The target was a methyl-accepting chemotaxis protein from Brevibacillus.

Target sequence, whose residues appear below without a chain prefix: MRENAIYRKNMEQMAAELSTTTQEALRISAVFAESATNLAVYNEEIAQSMRVLKEQNEEIEKLSGFVSDVSVQTNLLGLNAAIEAARAGEHGRGFGVVADEVRKLADKSNASSKEIDHSLGSMVSQLQKIEQQVKLSAQSADQLDSTSEQLLSIIQALDELSSRLQSRQ

Starting antibody Fv, with heavy (HC) and light (LC) chains each numbered sequentially: VH: EVQLVESGGGVVQPGRSLRLSCAASEFTFRIPYSHWVRQAPGKGLEWVALIVKVRDEKYYADSVKGRFTISRDNSKNTLYLQMNSLRAEDTAVYYCARDDNDDGGVRITMAVWGQGTTVTVSS VL: EIVMTQSPAFMSATPGDKVNISCKASQDVFSYLNWYQQKPGEAAIFIIQEATTLAPGISPRFSGSGYGTDFTLTINNIESEDAAYYFCLQDYPLPFTFGGGTKVEIK

Predicted structure:
Amino acid sequence: MRENAIYRKNMEQMAAELSTTTQEALRISAVFAESATNLAVYNEEIAQSMRVLKEQNEEIEKLSGFVSDVSVQTNLLGLNAAIEAARAGEHGRGFGVVADEVRKLADKSNASSKEIDHSLGSMVSQLQKIEQQVKLSAQSADQLDSTSEQLLSIIQALDELSSRLQSRQ
Amino acid sequence: EVQLVESGGGVVQPGRSLRLSCAASEFTFRIPYSHWVRQAPGKGLEWVALIVKVRDEKYYADSVKGRFTISRDNSKNTLYLQMNSLRAEDTAVYYCARDDNDDGGVRITMAVWGQGTTVTVSS
Amino acid sequence: EIVMTQSPAFMSATPGDKVNISCKASQDVFSYLNWYQQKPGEAAIFIIQEATTLAPGISPRFSGSGYGTDFTLTINNIESEDAAYYFCLQDYPLPFTFGGGTKVEIK
Repeated sequence: MRENAIYRKNMEQMAAELSTTTQEALRISAVFAESATNLAVYNEEIAQSMRVLKEQNEEIEKLSGFVSDVSVQTNLLGLNAAIEAARAGEHGRGFGVVADEVRKLADKSNASSKEIDHSLGSMVSQLQKIEQQVKLSAQSADQLDSTSEQLLSIIQALDELSSRLQSRQ
Repeated sequence: EVQLVESGGGVVQPGRSLRLSCAASEFTFRIPYSHWVRQAPGKGLEWVALIVKVRDEKYYADSVKGRFTISRDNSKNTLYLQMNSLRAEDTAVYYCARDDNDDGGVRITMAVWGQGTTVTVSS
Repeated sequence: EIVMTQSPAFMSATPGDKVNISCKASQDVFSYLNWYQQKPGEAAIFIIQEATTLAPGISPRFSGSGYGTDFTLTINNIESEDAAYYFCLQDYPLPFTFGGGTKVEIK
């Protein structure tokens, strides 16, 4: 019957279209798997960079403390100079100007060191937030990989069904 | 916002000793300058002593040099004044003073004072 | 040592007045001149740092001026709560030295 030939041809066309669609889905599944792998690598690189930043933060904190200590010592030198300038009366006036400037500079340097410490505290807080975000991103990468595996299984089942449809006719 | 509280005052005979304490309400590292100041009854204020954290440099007024010792205990956030060989003229209200935390806490400035503790030296 | 001479020793003011208190140093102390307010039985309160800088939390009715040896504390629109002793302090060389104080009364 002419109708059987038409029906068989339509079935063959549907099976070919399903096979083509299944191959496209397979390529997409492979991209998802690759993306999950790349995201996991990126997350690990971020985690490593965060460890380095934490270590650098600790080093800066140490240097800030050293600058603070030097600033206090400098202020003391200025104070001792002021004492000697005052003892010298009019003969020490020029030295007194230097003593004044040294004390002011030391105070500013010490205050700047305290501001650095405050900024370091803020940086520690931000690193902790990024660490949590990286953890969530790593969990998302694991889920993406698992979903890709499930999709691949479904695609394989569809491909087998398509083959079985073609062989029945 | 830091508060300073002095203690250890009292009535003593000439030649005796007293130790004054100054406690800070907040634990603070790196306070580099701490002072004692006194005011005799009916008289003006007199600076008594300064301690500088770096190398524990200590400075005293001539009127107390050799008799008084300023010191600190960073673990207790406490400043001390050991007063030996007390004299009638040491009778005064004694105050501790330092910079406040809001302006860095690191200047030699006497921005924050305690309420004082009274020392009376009489026979 | 540097002698700080403060004047007047006493003054009486009416609310709203402008009051000036003088502090003179026997030697150049540059800008190292502080002002304090003290009420009986209370801790001294820091008003002016380094001759002219208003301390945190202090009413802008207070101001300071001067450099070197002559300094002035000014209280604008004086209020009854401003009744107190006021004193200056030089913290340039040790020994640090105080003015004799000014007692301000409000009628």

All structures and binding effects here, however plausible, were computed rather than measured.

Step 1 was HC Arg55→Lys + LC Leu94→Ala. The arginine had grazed the target's Gln73, and the leucine had rested on Leu79 and Ile83. The result was predicted to be a better binder and became the reference. LC Ala94 kept only Ile83, while HC Tyr59 gained Leu79 and Ile83. The smaller side chain may have made room for the tyrosine, though neither substitution was tested alone.

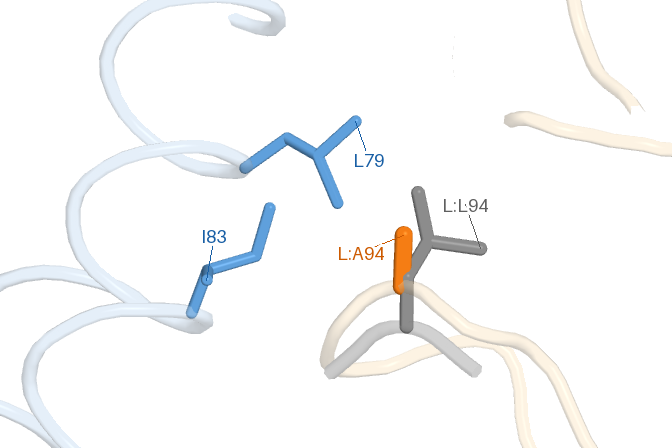
LC Leu94→Ala, with the old side chain gray, the new one orange, and target Leu79 and Ile83 blue. These views use one predicted model apiece and draw its polar contacts as dashes; the discussion ignores those that don't recur across predictions.

Step 2 was HC Lys53→Arg + HC Tyr59→Lys. The lysine had lacked a steady partner; the tyrosine had touched Leu76, Leu79 and Ile83 and hydrogen-bonded to Asn80. Modelled association was favored over the reference, and both substitutions were carried forward. HC Arg53 hydrogen-bonded to Ser68 and formed a salt bridge with Asp69, while HC Lys59 kept the tyrosine's partners except Leu76. The added polar contacts plausibly helped.

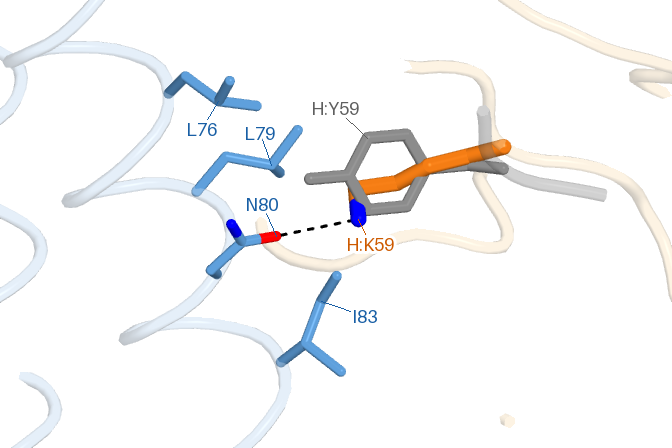
HC Tyr59→Lys beside target Leu76, Leu79, Asn80 and Ile83.

Step 3 tried LC Tyr92→Ser + LC Ala94→Leu. The tyrosine had packed against Ala82 and hydrogen-bonded to the Gly96 backbone; the alanine had touched Ile83. Predicted affinity fell far below that of the reference. LC Ser92 kept only a backbone bond to Arg103, and LC Leu94 regained Leu79 as HC Lys59 lost Leu79 and Ile83. Both the missing ring and renewed crowding may have hurt.

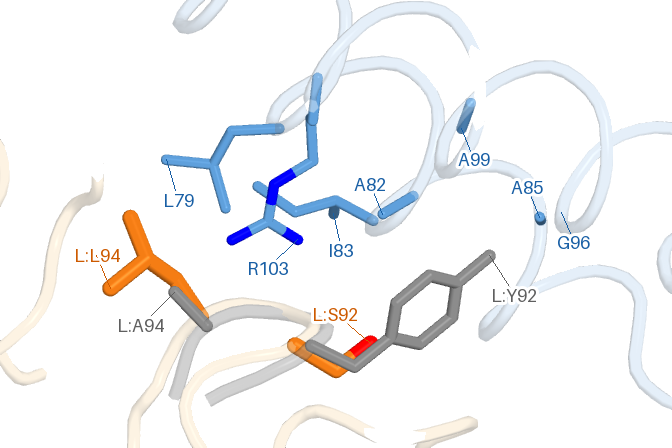
LC Tyr92→Ser + LC Ala94→Leu near target Leu79, Ala82, Ile83, Gly96 and Arg103.

Step 4 was HC Val52→Met + HC Gly105→Arg. The valine had contacted Leu76, and the glycine had brushed Asp107 and Asn110. In the model, this looked like a worse binder than the reference. HC Met52 added Val72 and Gln73, and HC Arg105 paired with Asp107, but HC Tyr33 lost contacts with Asn75 and Leu76. The extra bulk perhaps disturbed neighbors that already fitted well.

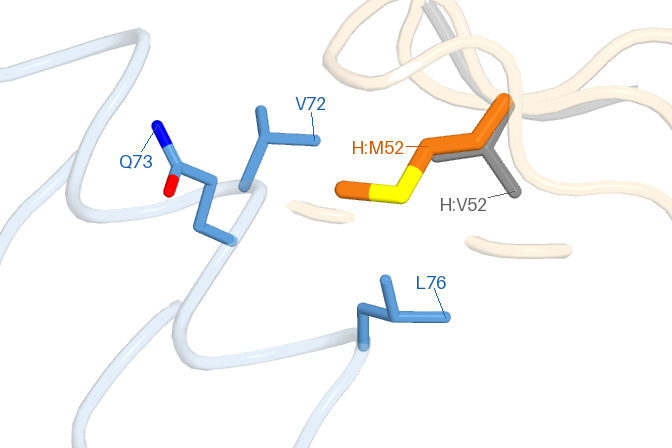
HC Val52→Met with target Val72, Gln73 and Leu76.

Step 5 combined HC Val54→Trp + HC Gly104→Arg. The valine had lain against Asp69, Val72 and Gln73; the glycine's backbone had bonded to Asn110 and Ala111. The pair left the binder about as sticky as before in the prediction, and was not kept. HC Trp54 touched Gln73 and Leu76, and HC Arg104 formed a salt bridge with Asp117. Backbone bonds lost from HC Asp102 and HC Val106 may have offset the gains.

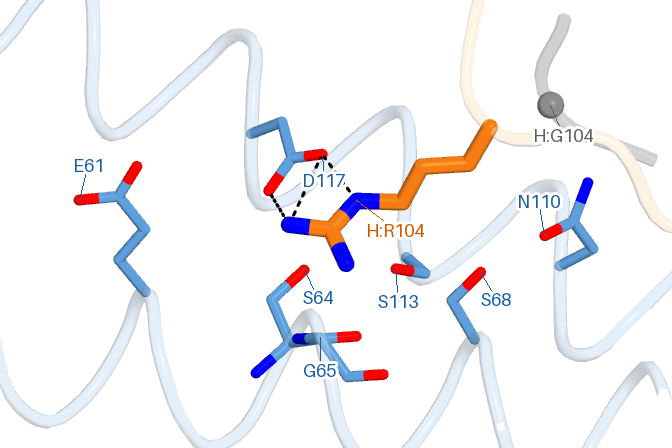
HC Gly104→Arg near target Ser64, Ser68, Asn110 and Asp117, with the old binder laid onto the new pose.

Step 6 was HC Arg30→Gln + HC Asp103→Asn. The arginine had formed a salt bridge with Asp117, while the aspartate had skimmed Ala111 and Lys114. The change was computed to be roughly neutral, so the reference stayed. HC Gln30 had no steady contact, and the bridge from HC Arg107 to Asp107 also disappeared. These charge pairs may have been worth little, as is common where water competes for them.

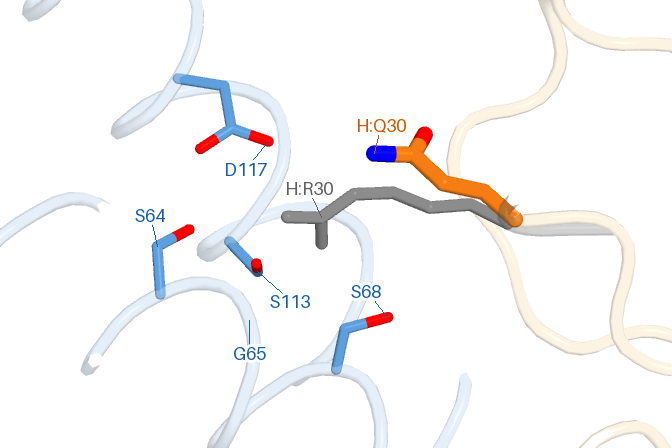
HC Arg30→Gln with target Ser64, Ser68, Ser113 and Asp117.

Step 7 introduced HC Arg53→Tyr + HC Glu57→Met + HC Lys59→Val + HC Val106→Gln. The arginine had held Ser68 and Asp69, the glutamate Leu76, and the lysine Leu79, Asn80 and Ile83. The valine had nestled among Val72, Asn75, Ala106, Asp107 and Asn110. Predicted association was strongly disfavored relative to the reference. HC Met57 touched Leu76 and Asn80, but HC Tyr53 and HC Val59 disengaged, and HC Gln106 only grazed Asn110. Losing anchors in both CDR-H2 and CDR-H3 probably explained the drop.

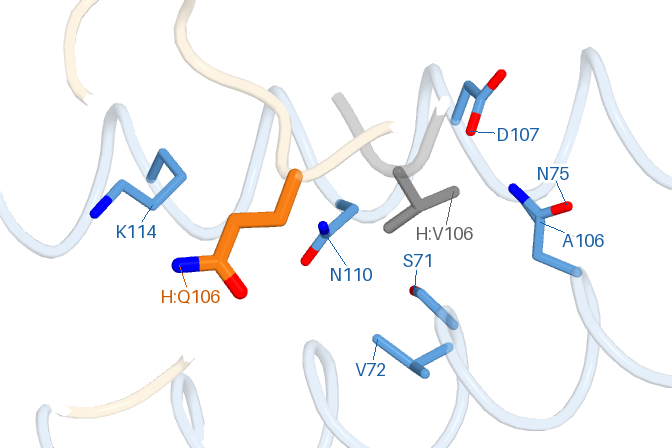
HC Val106→Gln with target Val72, Asn75, Ala106, Asp107 and Asn110.

Step 8 was LC Tyr92→Met + LC Pro93→Ile, in CDR-L3. The tyrosine had engaged Ala82, Gly96 and Arg103, and the proline Ile83 and Ala86. Computed affinity decreased sharply from the reference. LC Met92 touched only Ala86, and LC Ile93 only Ile83. Hydrophobic bulk apparently could not replace the lost hydrogen bonds, and the loop may have shifted.

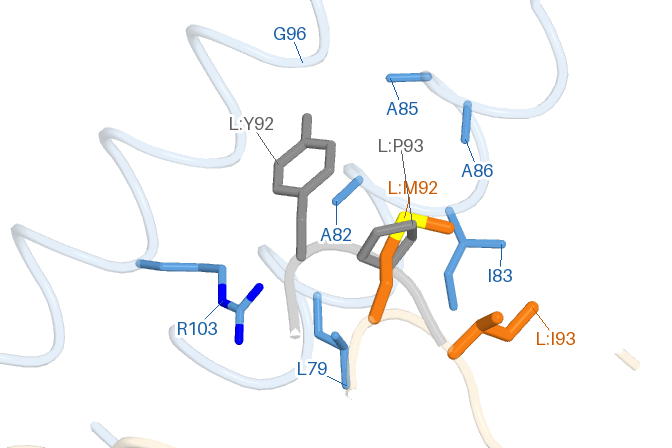
LC Tyr92→Met + LC Pro93→Ile near target Ala82, Ile83, Ala86, Gly96 and Arg103.

Step 9 tried HC Arg53→His + LC Phe30→His. The arginine had bonded to Ser68 and Asp69, and the phenylalanine had covered Gly96, Val97 and Asp100. The modelled variant looked like a weaker binder than the reference. HC His53 made no steady contact and LC His30 lost Gly96, although HC Arg30 picked up Asp69. Histidine was perhaps too short at the first site and too polar at the second.

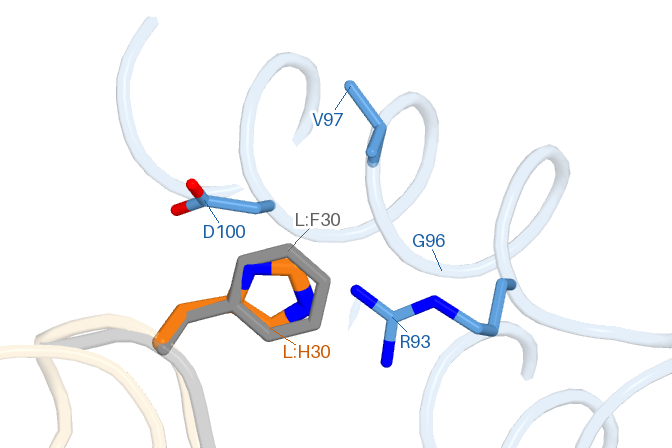
LC Phe30→His beside target Arg93, Gly96, Val97 and Asp100.

Step 10 was HC Leu50→Val + LC Tyr32→Ile. The leucine had scarcely reached Leu79. The tyrosine had packed against Asp100 and Arg103, hydrogen-bonding to both the side chain and backbone of Asp100. The prediction was a far worse binder. LC Ile32 merely touched Asp100, and the similarly charged LC Glu50 now lay near that aspartate. Removing the hydroxyl partner of an acidic group was the likeliest cost.

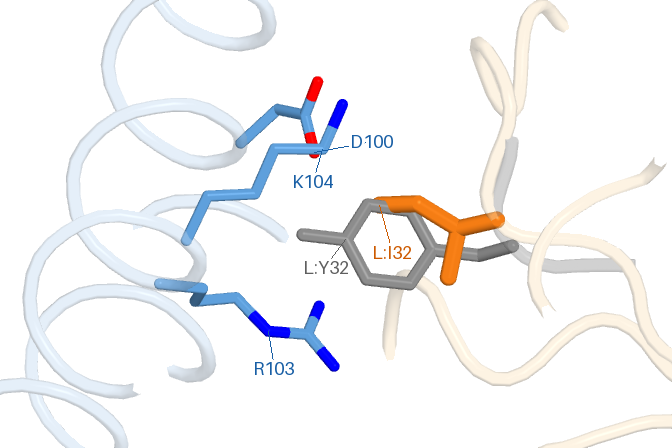
LC Tyr32→Ile with target Asp100, Arg103 and Lys104.

Step 11 combined HC Val54→Ala + LC Glu50→Ser + LC Asp91→Gly + LC Phe96→Tyr. The valine had touched Asp69, Val72 and Gln73, and the glutamate had paired with Lys104. The aspartate's backbone had bonded to Arg103, and the phenylalanine had met Leu79. Modelled association was heavily disfavored relative to the reference. No reliable pose emerged, so contacts could not explain the loss.

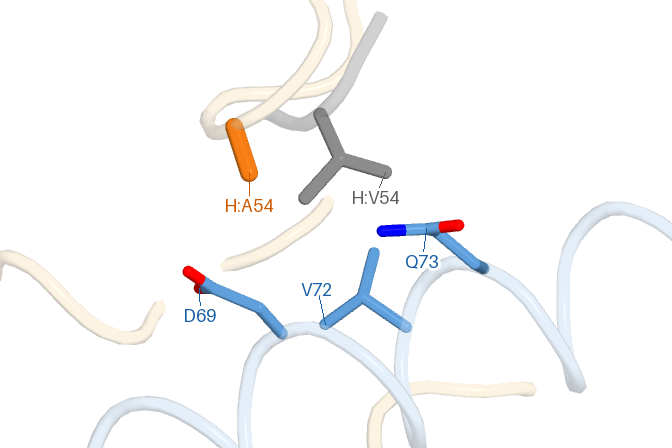
HC Val54→Ala near target Asp69, Val72 and Gln73, with the variant laid onto the earlier design's pose.

Step 12 was HC Arg53→Lys + HC Val106→Ala + LC Asp91→Gly + LC Ala94→Leu. The old residues had contacted, respectively, Ser68 and Asp69, the patch around Asn75 and Asp107, Arg103, and Ile83. Predicted affinity decreased relative to the reference. HC Lys53 and LC Gly91 preserved the polar bonds, but HC Ala106 lost packing against Ala106 and Asp107. As in step 3, LC Leu94 appeared to displace HC Lys59 from Leu79 and Ile83, so poorer packing was a plausible cause.

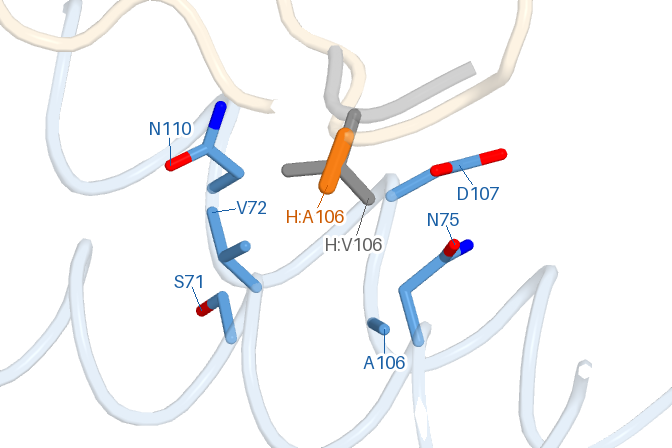
HC Val106→Ala among target Val72, Asn75, Ala106, Asp107 and Asn110.

Step 13 tried HC Gly104→Met + LC Tyr92→Leu. The glycine had made backbone bonds to Asn110 and Ala111, and the tyrosine had met Ala82, Gly96 and Arg103. The pair was predicted to render the binder far less sticky toward the target. Its placement was too uncertain to assign contacts, though the loss of the tyrosine echoed steps 3 and 8.

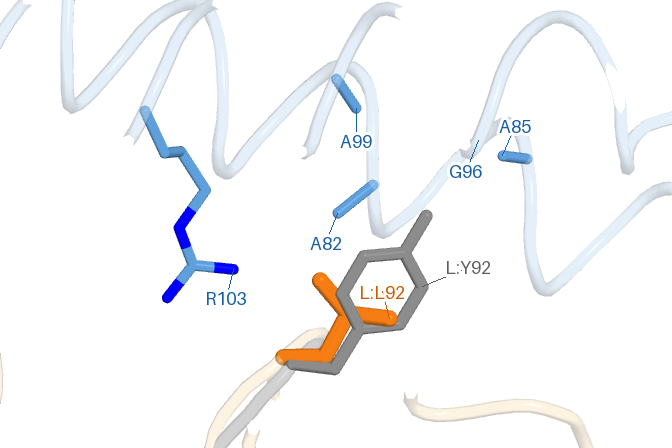
LC Tyr92→Leu near target Ala82, Gly96 and Arg103, with the variant superimposed on the earlier design's pose.

Step 14 was HC Leu50→Gln + LC Tyr92→Phe. The leucine had brushed Leu79, and the tyrosine had contacted Ala82, Gly96 and Arg103. This was computed to be a much poorer binder, again without a trustworthy pose. The missing hydroxyl may have mattered, but so may the polar glutamine replacing a hydrophobic residue.

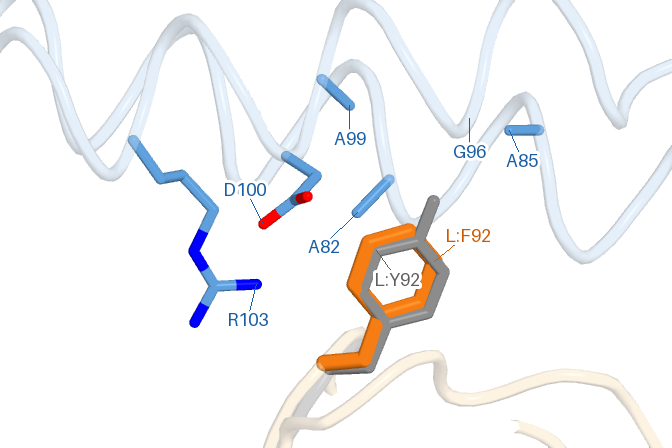
LC Tyr92→Phe near target Ala82, Gly96, Asp100 and Arg103, with the variant placed on the earlier design's pose.

Step 15 introduced HC Ser34→Thr + HC Thr109→Asn + LC Asp91→Ala + LC Pro93→Ala. Neither HC residue had steadily touched the target; the aspartate's backbone had bonded to Arg103, and the proline had met Ile83 and Ala86. Predicted association was favored over the reference, and all four were kept. LC Ala91 retained the Arg103 bond, LC Ala93 kept Ile83, and LC Gln27 packed against Ala86. Yet some packing was lost elsewhere and HC Asp103 approached the like-charged Asp107, so the contacts did not explain the gain.

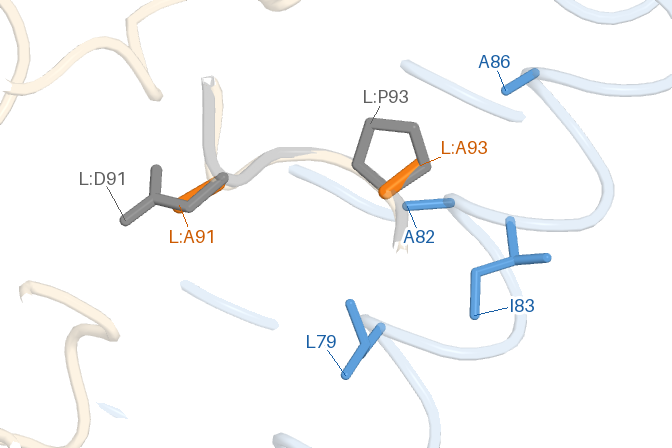
LC Pro93→Ala + LC Asp91→Ala with target Leu79, Ala82, Ile83 and Ala86.

The best design combined steps 1, 2 and 15 and was predicted to bind far better than the start, with moderate confidence in its interface: VH: EVQLVESGGGVVQPGRSLRLSCAASEFTFRIPYTHWVRQAPGKGLEWVALIVRVKDEKKYADSVKGRFTISRDNSKNTLYLQMNSLRAEDTAVYYCARDDNDDGGVRINMAVWGQGTTVTVSS VL: EIVMTQSPAFMSATPGDKVNISCKASQDVFSYLNWYQQKPGEAAIFIIQEATTLAPGISPRFSGSGYGTDFTLTINNIESEDAAYYFCLQAYAAPFTFGGGTKVEIK

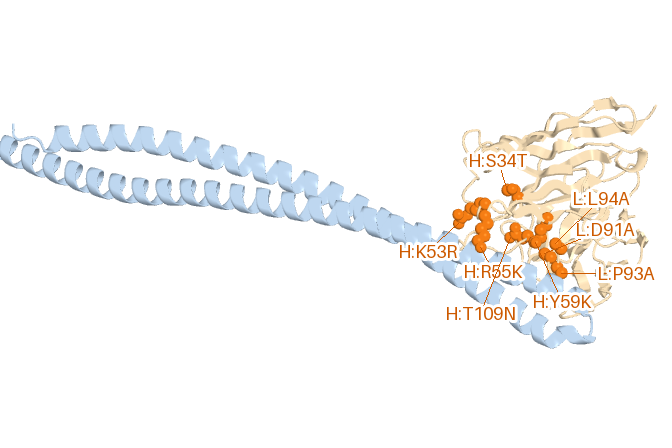
The whole final complex, with the target pale blue, the binder pale orange, and side chains that differ from the start as orange spheres.

Against this helical surface, the predictions favored polar anchors around closely fitted packing. On the heavy chain, that meant long, positive side chains: HC Arg53 at Ser68 and Asp69, and HC Lys59 at Asn80 and Ile83. HC Tyr33 supplied hydrogen bonds to Asn75 and Leu76. Compact valines at HC 52, 54 and 106 supplied packing, while HC Gly104 bonded through its backbone.

On the light chain, the predictions favored aromatic residues: LC Phe30 over Gly96 and Val97, LC Tyr32 at Asp100, LC Tyr92 at Ala82, and LC Phe96 at Leu79. Small alanines suited LC 91, 93 and 94, with the last apparently leaving the heavy chain room to reach Ile83.

The clearest thing to avoid was replacing LC Tyr32 or LC Tyr92, since every variant that did so fared far worse. Variants that restored leucine at LC 94 or put a ring at HC 53 also lost ground, and bulkier variants with new salt bridges from CDR-H3 brought no predicted benefit. Because substitutions always came in groups, these preferences remained inferences about individual positions.